How does a small antibody domain hold on to a surface that is mostly greasy helix, with charges scattered through it? The target here is an RNA-binding protein from Flavobacteriales, perhaps only one domain of it. The patch in question exposes Leu17, Met18, Val22, Leu45, Leu49, Ile56 and Met59, with Glu48 and Lys55 among them. A binder must cover the oily side chains without stranding its own polar groups, or the target's, away from water.

Every structure and outcome below is a model's prediction, and experiments could disagree.

The target, numbered along the chain shown: MQSGMDGINVKEAWQNLMGNGVNSYTRNVVLKGNTLYVELTSSVLREELSHGKSKIITMINEELRRDVVKDVVLR

The binder is a nanobody, whose loops CDR1, CDR2 and CDR3 usually make the contact. Its numbering is also sequential along the chain.

The first parent: EVQLQASGGGLVQAGGSLRLSCAASRSILRFLDVGWYRQAPGKQRELVASITSDGSTNYPDSVKGRFAISRDNAENTVYLQMNSLKPEDTAVYYCNTFGGVLLDFWGQGTQVTVSS

Co-folded model of the target and the binder:
Amino acid sequence: MQSGMDGINVKEAWQNLMGNGVNSYTRNVVLKGNTLYVELTSSVLREELSHGKSKIITMINEELRRDVVKDVVLR
Amino acid sequence: EVQLQASGGGLVQAGGSLRLSCAASRSILRFLDVGWYRQAPGKQRELVASITSDGSTNYPDSVKGRFAISRDNAENTVYLQMNSLKPEDTAVYYCNTFGGVLLDFWGQGTQVTVSS
């Protein structure tokens, strides 16, 4: 149940942290193991967010108050 | 990393105008909701204009009709046009994103001083 809760909590953290603009270009958010997979509908947004993966990891984990995410894959 | 930099402040007479700029270091700004905030000494920081990524704007009554926020995605910049300035508009003005995705830092801001 903990890992299933993590998947739900990570999706909510993404939605809360990214704001309306980024969320409107977010197709899917899935946590597999400790890797967060985010499907984006804009190649420009994907490219720009790829420069901030470490900040995304930190922000998500701080929102969750646990070190759940260790890597982010933007696709 | 992405940085938002506010600029364009200065000293202006009441009734005058200024245009503030909020520039991002990377091409991400067009995907962000952006707000202009101000803080006078001893006061709480307050939102004075917001613009969503799709261009919707909102203003508190204290500045509605006098302030206009706009975005220029080609220049990766958000502007605040301030008209009919009043001494009570004197404050340090800041820009920041909603949601905090890439920025969580308010920076130095830009001082606007309106003399009577």
């Amino acid at each position: 149940m903990q890992s299933g809760m993590d998947g739900i909590n990570v999706k909510e953290a993404w939605q809360n942290l990214m704001g309306n603009g980024v969320n409107s270009y977010t197709r899917n958010v899935v946590l597999k193991g400790n890797t967060l997979y985010v499907e984006l509908t804009s190649s420009v947004l994907r490219e720009e967010l790829s420069h901030g993966k470490s900040k995304i990891i930190t922000m998500i984990n701080e929102e969750l108050r646990r070190d759940v995410v260790k890597d982010v894959v933007l696709r | 990393e992405v940085q938002l930099q506010a600029s364009g402040g200065g000293l202006v007479q009441a009734g005058g105008s200024l245009r503030l700029s909020c520039a991002a270091s990377r091409s991400i700004l067009r995907f962000l909701d952006v707000g202009w905030y101000r803080q006078a000494p001893g006061k709480q920081r307050e939102l004075v204009a917001s613009i969503t990524s799709d261009g919707s704007t909102n203003y508190p009554d204290s500045v509605k009709g006098r302030f206009a926020i706009s975005r220029d995605n080609a220049e990766n910049t958000v502007y605040l046009q301030m008209n009919s300035l009043k001494p009570e508009d004197t404050a340090v003005y800041y820009c920041n994103t909603f949601g905090g995705v890439l920025l969580d830092f308010w920076g130095q801001g830009t001082q606007v001083t309106v003399s009577s």

The model gives this parent no pose to trust, so its contacts are unknown at the outset.

## Variant 1: three positions in CDR1

What happens when serine 27 to leucine, phenylalanine 31 to threonine and aspartate 33 to glutamate are made together? One mutation adds grease, one removes an aromatic ring, and one lengthens an acid.

Result: this variant is a poorer predicted binder, and the parent stays. Neither version is placed reliably on the target, so no contact can explain the drop, and the three mutations can't be separated.

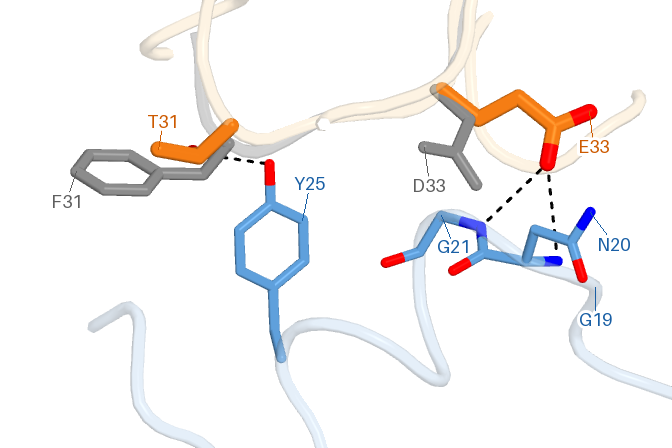
Phenylalanine 31 to threonine and aspartate 33 to glutamate, with the old side chains gray, the new ones orange, and target residues including Gly21 and Tyr25 blue. Only one of the repeated predictions is pictured each time, with dashes for its possible hydrogen bonds; some don't hold up in repeat predictions, and the text doesn't count them.

## Variant 2: CDR1 and CDR3 together

Does more polarity suit the loops? The mutations are phenylalanine 31 to glutamate and leucine 32 to threonine in CDR1, and aspartate 104 to serine in CDR3.

Result: the parent remains ahead; the variant is a poorer predicted binder. Again there is no dependable pose before or after. Position 31 has now lost its ring in two unsuccessful sets, which is suggestive but not proof.

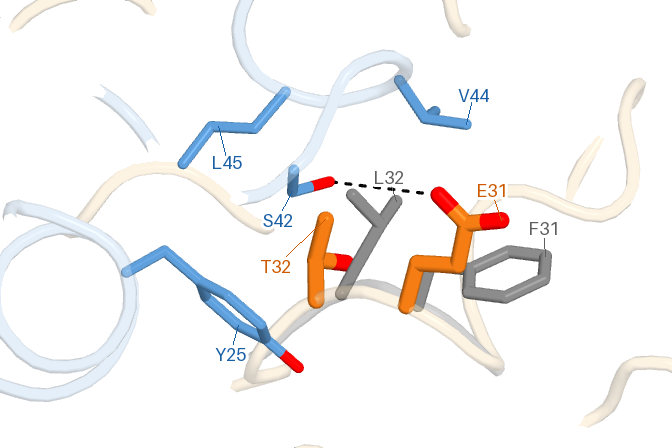
Phenylalanine 31 to glutamate and leucine 32 to threonine, near the target's Tyr25, Ser42, Val44 and Leu45.

## Variant 3: two serines and an isoleucine

What if arginine 30 to serine and phenylalanine 31 to serine shrink CDR1, while valine 101 to isoleucine slightly enlarges CDR3?

Result: a poorer predicted binder once more, so the parent is unchanged. The contacts are still unresolved, and the blame can't be assigned to any one mutation.

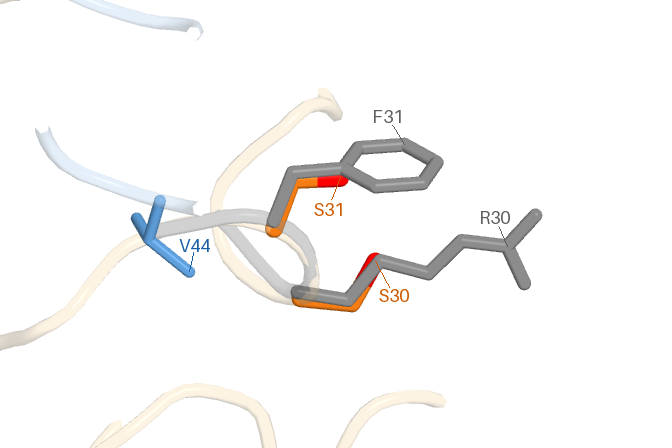
Arginine 30 to serine and phenylalanine 31 to serine, with the target's Val44.

## Variant 4: position 103 alone

Leucine and phenylalanine are both hydrophobic, but phenylalanine is larger, flat and aromatic. What does leucine 103 to phenylalanine do in CDR3?

Result: it is a better predicted binder and becomes the parent. The old leucine had no reliable placement; Phe103 now rests against the target's Leu49. The likely reason is that a broad ring covers more of a greasy surface.

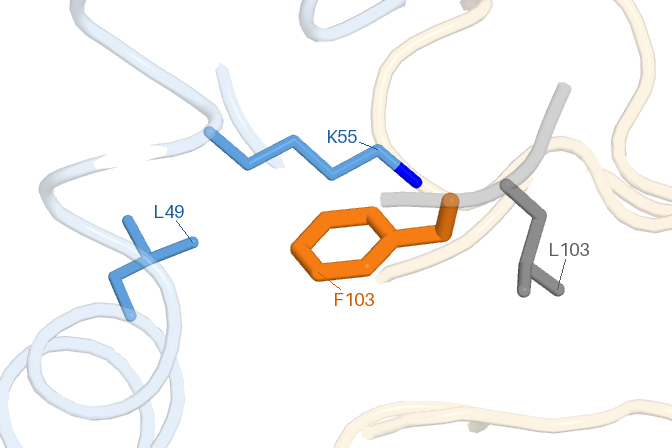
Leucine 103 to phenylalanine, beside the target's Leu49 and Lys55.

## Variant 5: the two neighbors of Phe103

Next come valine 101 to threonine and leucine 102 to tyrosine, both in CDR3. Each brings in a hydroxyl, and the second also brings a ring. Is that a good trade?

Result: this variant is a better predicted binder, and both mutations are carried forward. Leu102 touched Met18, Lys55 and Met59. Tyr102 keeps those and adds Leu17, Leu49 and Ile56, while its backbone keeps a hydrogen bond to Leu17 and gains one to Lys55. Thr101 gives up Val101's packing on Leu17 but holds backbone hydrogen bonds to Asn16 and Leu17. Tyrosine's larger surface probably helps, though the pair was tested only together.

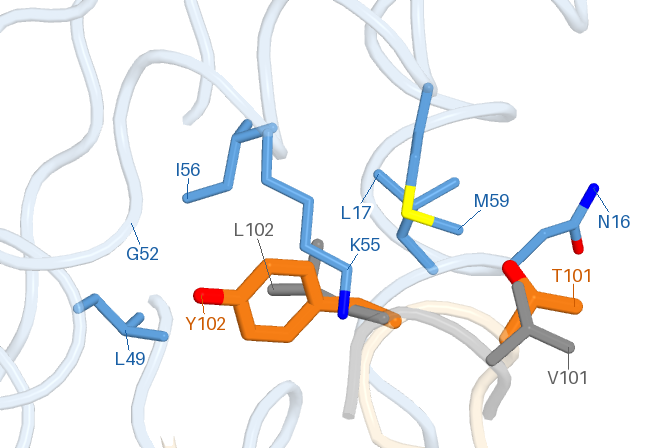
Leucine 102 to tyrosine and valine 101 to threonine, among the target's Leu17, Leu49, Lys55, Ile56 and Met59.

## Variant 6: position 31 alone

Now that the parent has a pose, what does phenylalanine 31 to serine do by itself?

Result: it is a poorer predicted binder, and the parent stays. Phe31, in CDR1, lies against the target's Tyr25, Ser42, Val44 and Leu45; Ser31 reaches only Tyr25. New polar contacts appear elsewhere, including a salt bridge from the binder's Glu1 to Lys55, yet they don't make up the difference. Serine is probably too small to cover this area.

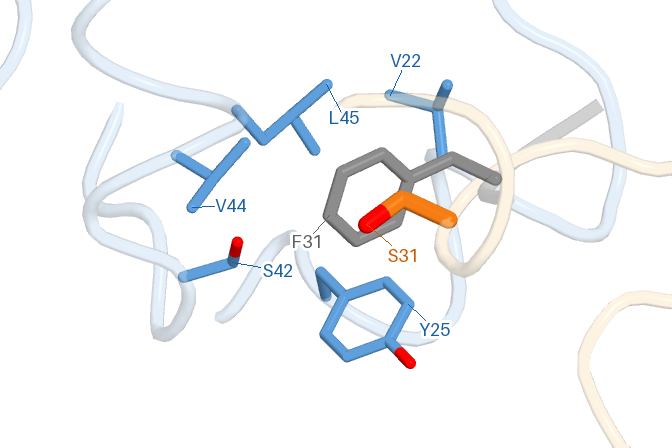
Phenylalanine 31 to serine, near the target's Tyr25, Ser42, Val44 and Leu45.

## Variant 7: two arginines enter CDR3

Could positive charge find partners here? The mutations are glycine 100 to arginine and threonine 101 to arginine, with serine 27 to alanine in CDR1.

Result: the variant is a poorer predicted binder despite finding those partners. Arg101 forms salt bridges with the target's Glu62 and Glu63, and Arg100 lies on Met18 and Gly19. In exchange, the backbone hydrogen bonds of Thr101 disappear, Tyr102 leaves Met59 and Phe103 leaves Met18. An inference is that new charge pairs don't repay the disturbed loop.

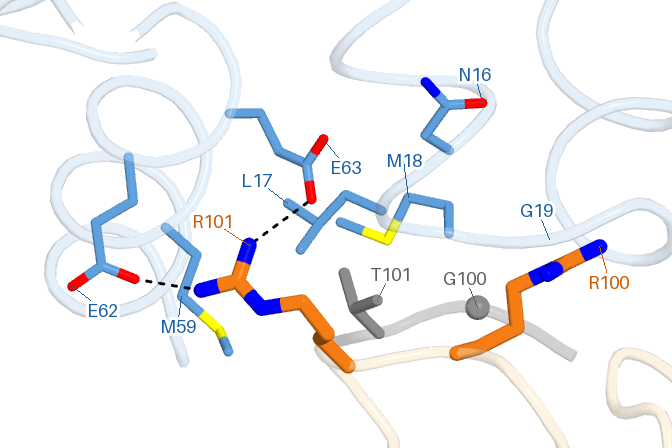
Threonine 101 to arginine and glycine 100 to arginine, near the target's Met18, Met59, Glu62 and Glu63.

## Variant 8: an acid and two hydrophobic swaps

What follows from serine 27 to aspartate and isoleucine 28 to leucine in CDR1, with phenylalanine 103 to leucine in CDR3?

Result: a poorer predicted binder, so nothing is carried forward. Leu28 stays against Glu48 just as Ile28 did, and Asp27 gains nothing over Ser27. The clearest change is at 103: the phenylalanine covers Met18, Val22 and Leu49, whereas the leucine only grazes Lys55. Lost hydrophobic cover is a plausible cause, but the set doesn't isolate it.

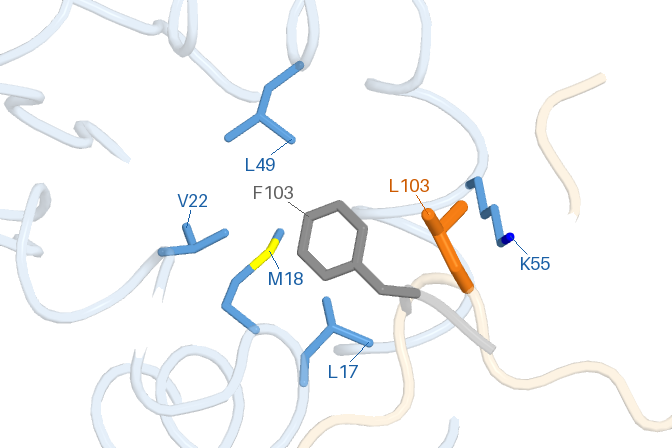
Phenylalanine 103 to leucine, by the target's Met18, Val22, Leu49 and Lys55.

## Variant 9: Leu103 in different company

Does the same phenylalanine 103 to leucine fare differently beside serine 27 to arginine and tyrosine 102 to phenylalanine?

Result: the two designs are about equal as predicted binders, and the parent is kept. Leu103 again loses its hydrophobic contacts. Arg27, however, makes salt bridges with the target's Glu47 and Glu48, and Phe102 retains all of Tyr102's contacts except Met59. The arginine's charge may offset the loss at 103, though no variant tests it alone.

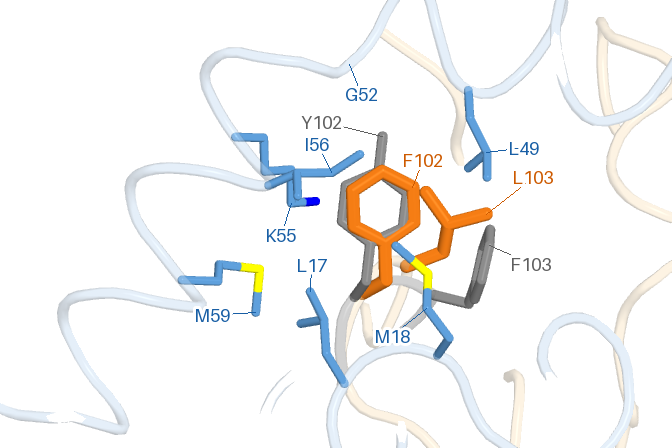
Tyrosine 102 to phenylalanine and phenylalanine 103 to leucine, around the target's Leu17, Leu49, Lys55 and Ile56.

## Variant 10: the edges of CDR3

Can residues with little direct contact still matter? The mutations are phenylalanine 98 to glycine, glycine 99 to threonine and phenylalanine 105 to tyrosine.

Result: this is a better predicted binder and the new parent. The mutated residues themselves touch almost nothing, before or after. Their neighbors move: Thr101 loses its backbone hydrogen bonds but packs on Met18, and Phe103 adds Glu48. These contacts don't clearly explain the gain, and credit belongs to the set.

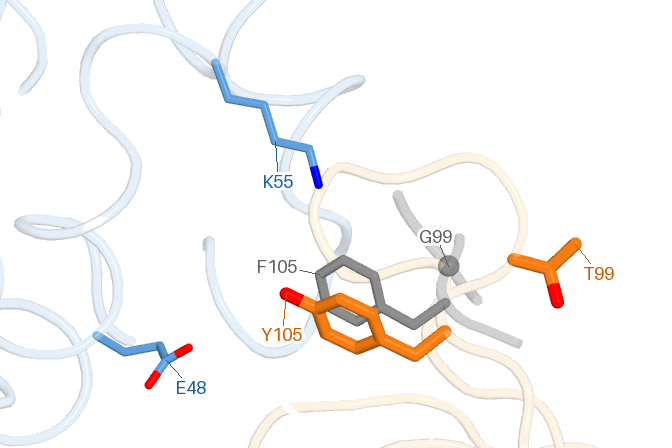
Phenylalanine 105 to tyrosine and glycine 99 to threonine, near the target's Glu48 and Lys55.

## Variant 11: the aromatic pair replaced

What if tyrosine 102 to aspartate and phenylalanine 103 to valine are made together, with serine 27 to glycine in CDR1?

Result: it is a much poorer predicted binder, and the model no longer places it with confidence. In the parent, Tyr102 spans Leu17, Met18, Leu49, Lys55, Ile56 and Met59, while Phe103 covers Val22, Glu48 and Leu49. Both rings vanish at once, a likely reason for the collapse, though the shares can't be divided.

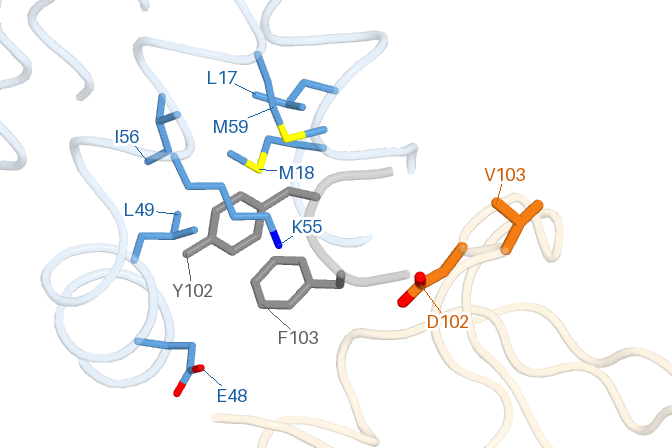
Tyrosine 102 to aspartate and phenylalanine 103 to valine, over the target's Leu17, Leu49, Ile56 and Met59.

## Variant 12: Leu103 on its own

How much depends on the ring at 103? Here phenylalanine 103 to leucine stands alone.

Result: the variant is a much poorer predicted binder. Leu103 loses Glu48 and Leu49 and only brushes Val22, and the backbone hydrogen bond from Tyr102 to Lys55 goes too. Leucine is still greasy, so the missing size or aromatic surface is the probable cause.

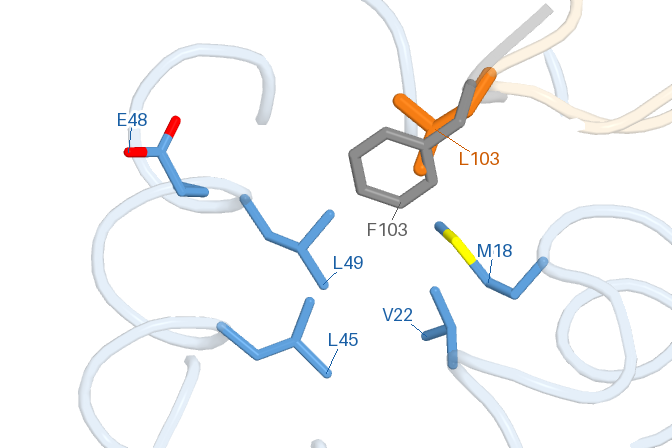
Phenylalanine 103 to leucine, against the target's Val22, Glu48 and Leu49.

## Variant 13: asparagine and proline

Can CDR3 accept threonine 101 to asparagine beside tyrosine 102 to proline, a compact, rigid residue?

Result: no; it is a much poorer predicted binder. Pro102 still touches Met18, Lys55, Ile56 and Met59, but loses Leu17, Leu49 and the backbone hydrogen bond to Leu17. Asn101 makes only faint contact, and Phe103 leaves Val22 and Glu48. Losing tyrosine's ring probably contributes, but two mutations are involved.

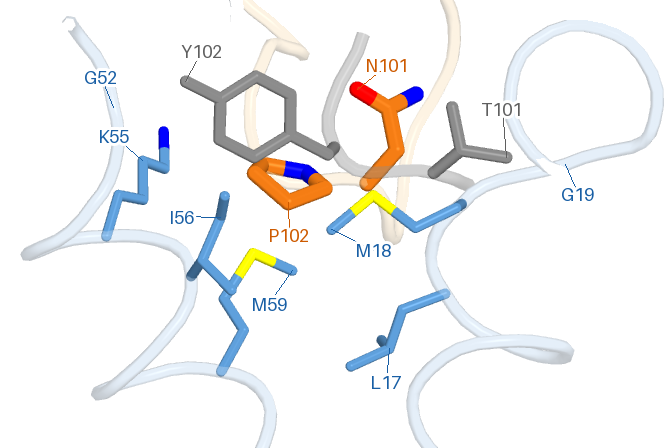
Tyrosine 102 to proline and threonine 101 to asparagine, near the target's Leu17, Met18, Ile56 and Met59.

## Variant 14: a smaller hydrophobe at 102

Is grease without a ring enough? The mutations are tyrosine 102 to valine and, in CDR1, leucine 32 to serine.

Result: the variant is a much poorer predicted binder. Val102 keeps both backbone hydrogen bonds and still meets Met18, Lys55 and Met59, but drops Leu17, Leu49 and Ile56. Leu32 had made only slight contact with Val22. Valine's smaller surface is the likelier problem.

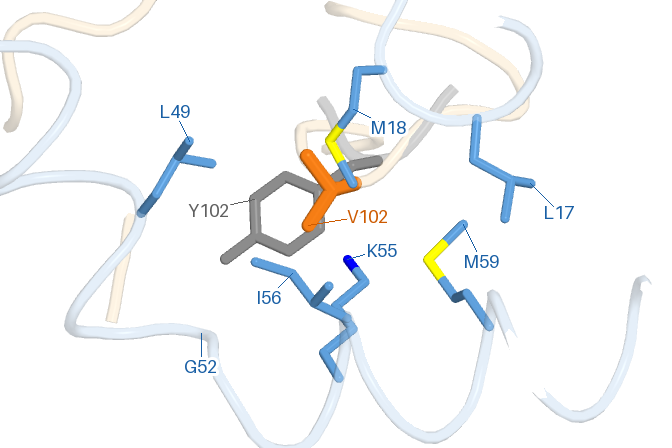
Tyrosine 102 to valine, among the target's Leu17, Leu49, Lys55 and Ile56.

## Variant 15: a positive charge at 102

What does tyrosine 102 to lysine do, alongside the mild serine 53 to threonine in CDR2?

Result: a much poorer predicted binder, in a shifted pose. Lys102 touches only Leu17, and Phe103 loses Val22 and Glu48. Position 53 barely changes its contact with Gly21. A charged chain probably fits badly where Tyr102 met hydrophobic residues and the target's own Lys55.

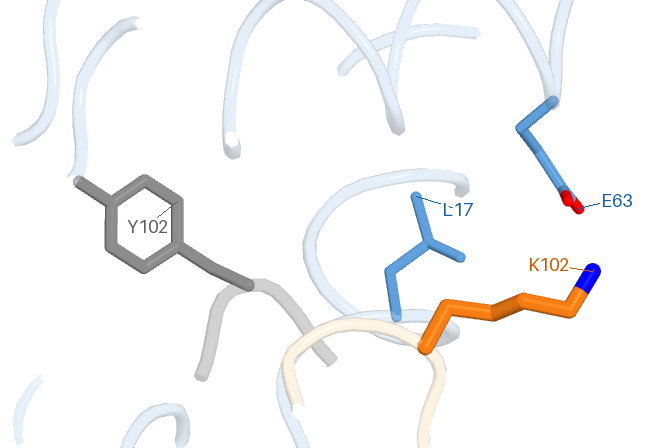
Tyrosine 102 to lysine, with the target's Leu17 and Glu63.

## Variant 16: three contact positions at once

Now phenylalanine 31 to tyrosine, tyrosine 102 to leucine and phenylalanine 103 to serine arrive together. Can the interface absorb them?

Result: it is a much poorer predicted binder, with no dependable pose left. Three established contact sites change, so this says little about Tyr31 in particular. Less aromatic cover in CDR3 is the probable weakness.

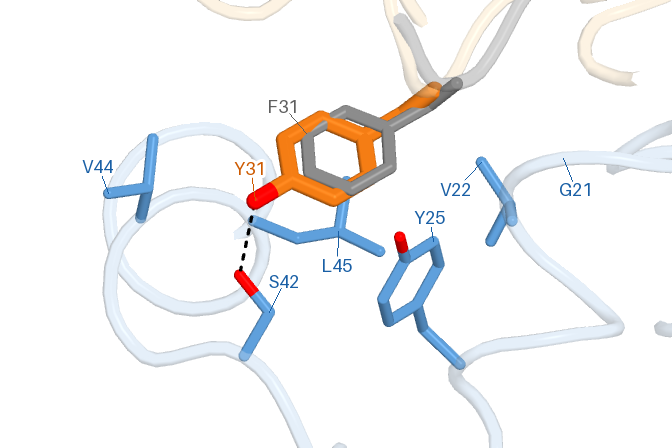
Phenylalanine 31 to tyrosine, near the target's Tyr25, Ser42, Val44 and Leu45.

## Variant 17: position 30 alone

Does arginine 30 to isoleucine, which swaps charge for grease in CDR1, change anything?

Result: parent and variant are level as predicted binders, and the parent is retained. Neither side chain holds a steady contact with the target, which fits the absence of a clear effect.

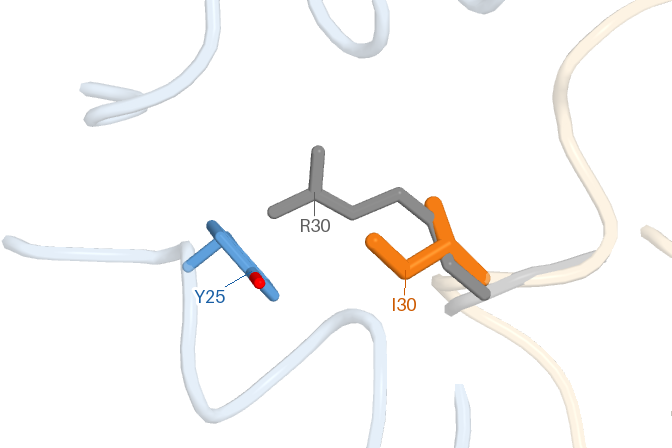
Arginine 30 to isoleucine, with the target's Tyr25.

## Variant 18: a negative charge at 102

With Lys55 close by, could an acid work at 102? The mutations are tyrosine 102 to glutamate and leucine 32 to isoleucine.

Result: the variant is a much poorer predicted binder, and its pose is no longer dependable. The chance of pairing with Lys55 evidently doesn't rescue it. Glutamate probably cannot replace the ring over Leu17, Leu49 and Ile56, although position 32 changed too.

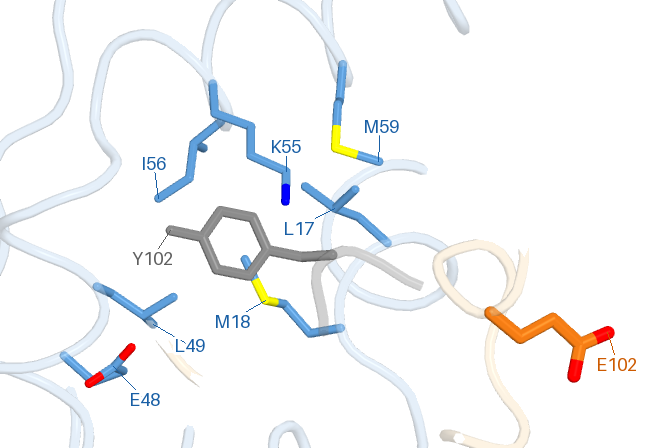
Tyrosine 102 to glutamate, over the target's Leu17, Leu49, Lys55 and Ile56.

## Variant 19: an acid at 103

Finally for position 103, what does phenylalanine 103 to aspartate do alone?

Result: it is a much poorer predicted binder, again without a trustworthy pose. Phe103 had covered Val22, Glu48 and Leu49. A small acid offers little to the hydrophobic pair and would sit near the target's own acid, a likely reason for the loss.

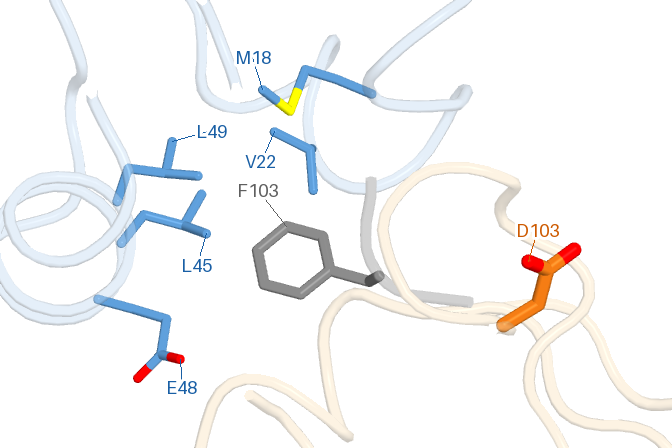
Phenylalanine 103 to aspartate, near the target's Val22, Glu48 and Leu49.

## What this target wants from a binder

The parent from variant 10 finishes as the best design, a much better predicted binder than the starting one, though its modelled interface earns only moderate confidence.

The final design: EVQLQASGGGLVQAGGSLRLSCAASRSILRFLDVGWYRQAPGKQRELVASITSDGSTNYPDSVKGRFAISRDNAENTVYLQMNSLKPEDTAVYYCNTGTGTYFDYWGQGTQVTVSS

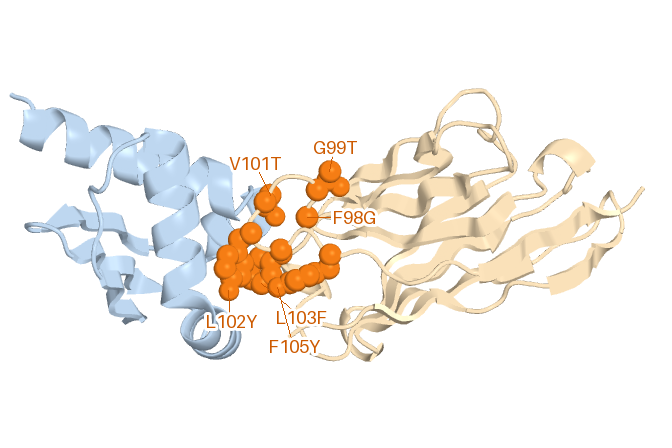
The whole final complex, with the target pale blue, the binder pale orange, and side chains that differ from the start shown as orange spheres.

The predictions favor an aromatic pair at the tip of CDR3. Position 102 wants a broad ring: tyrosine spans Leu17, Met18, Leu49, Lys55, Ile56 and Met59, and phenylalanine keeps most of that in a mixed set that holds level. Aspartate, glutamate, lysine, proline, valine and leucine all appear in much poorer variants, though always with other mutations.

Position 103 wants phenylalanine against Val22, Glu48 and Leu49. Leucine and aspartate each fail alone in the final parent. Leucine's level result in variant 9 shows that its cost may depend on the surroundings.

Position 31 favors phenylalanine over Tyr25, Ser42, Val44 and Leu45; serine alone is poorer, while threonine, glutamate and tyrosine were tried only in sets. Threonine suits 101 so far, with arginine and asparagine appearing only in poorer sets. Glycine 98, threonine 99 and tyrosine 105 help as a group, for reasons the contacts leave open.

Nearby, Arg26 pairs with Glu48 in the final model, and variant 9 hints that arginine at 27 could also use the target's acids. Position 30 tolerates isoleucine. The main things to avoid are small or charged side chains where the rings of 102 and 103 lie, and new charges bought at the expense of that hydrophobic cover.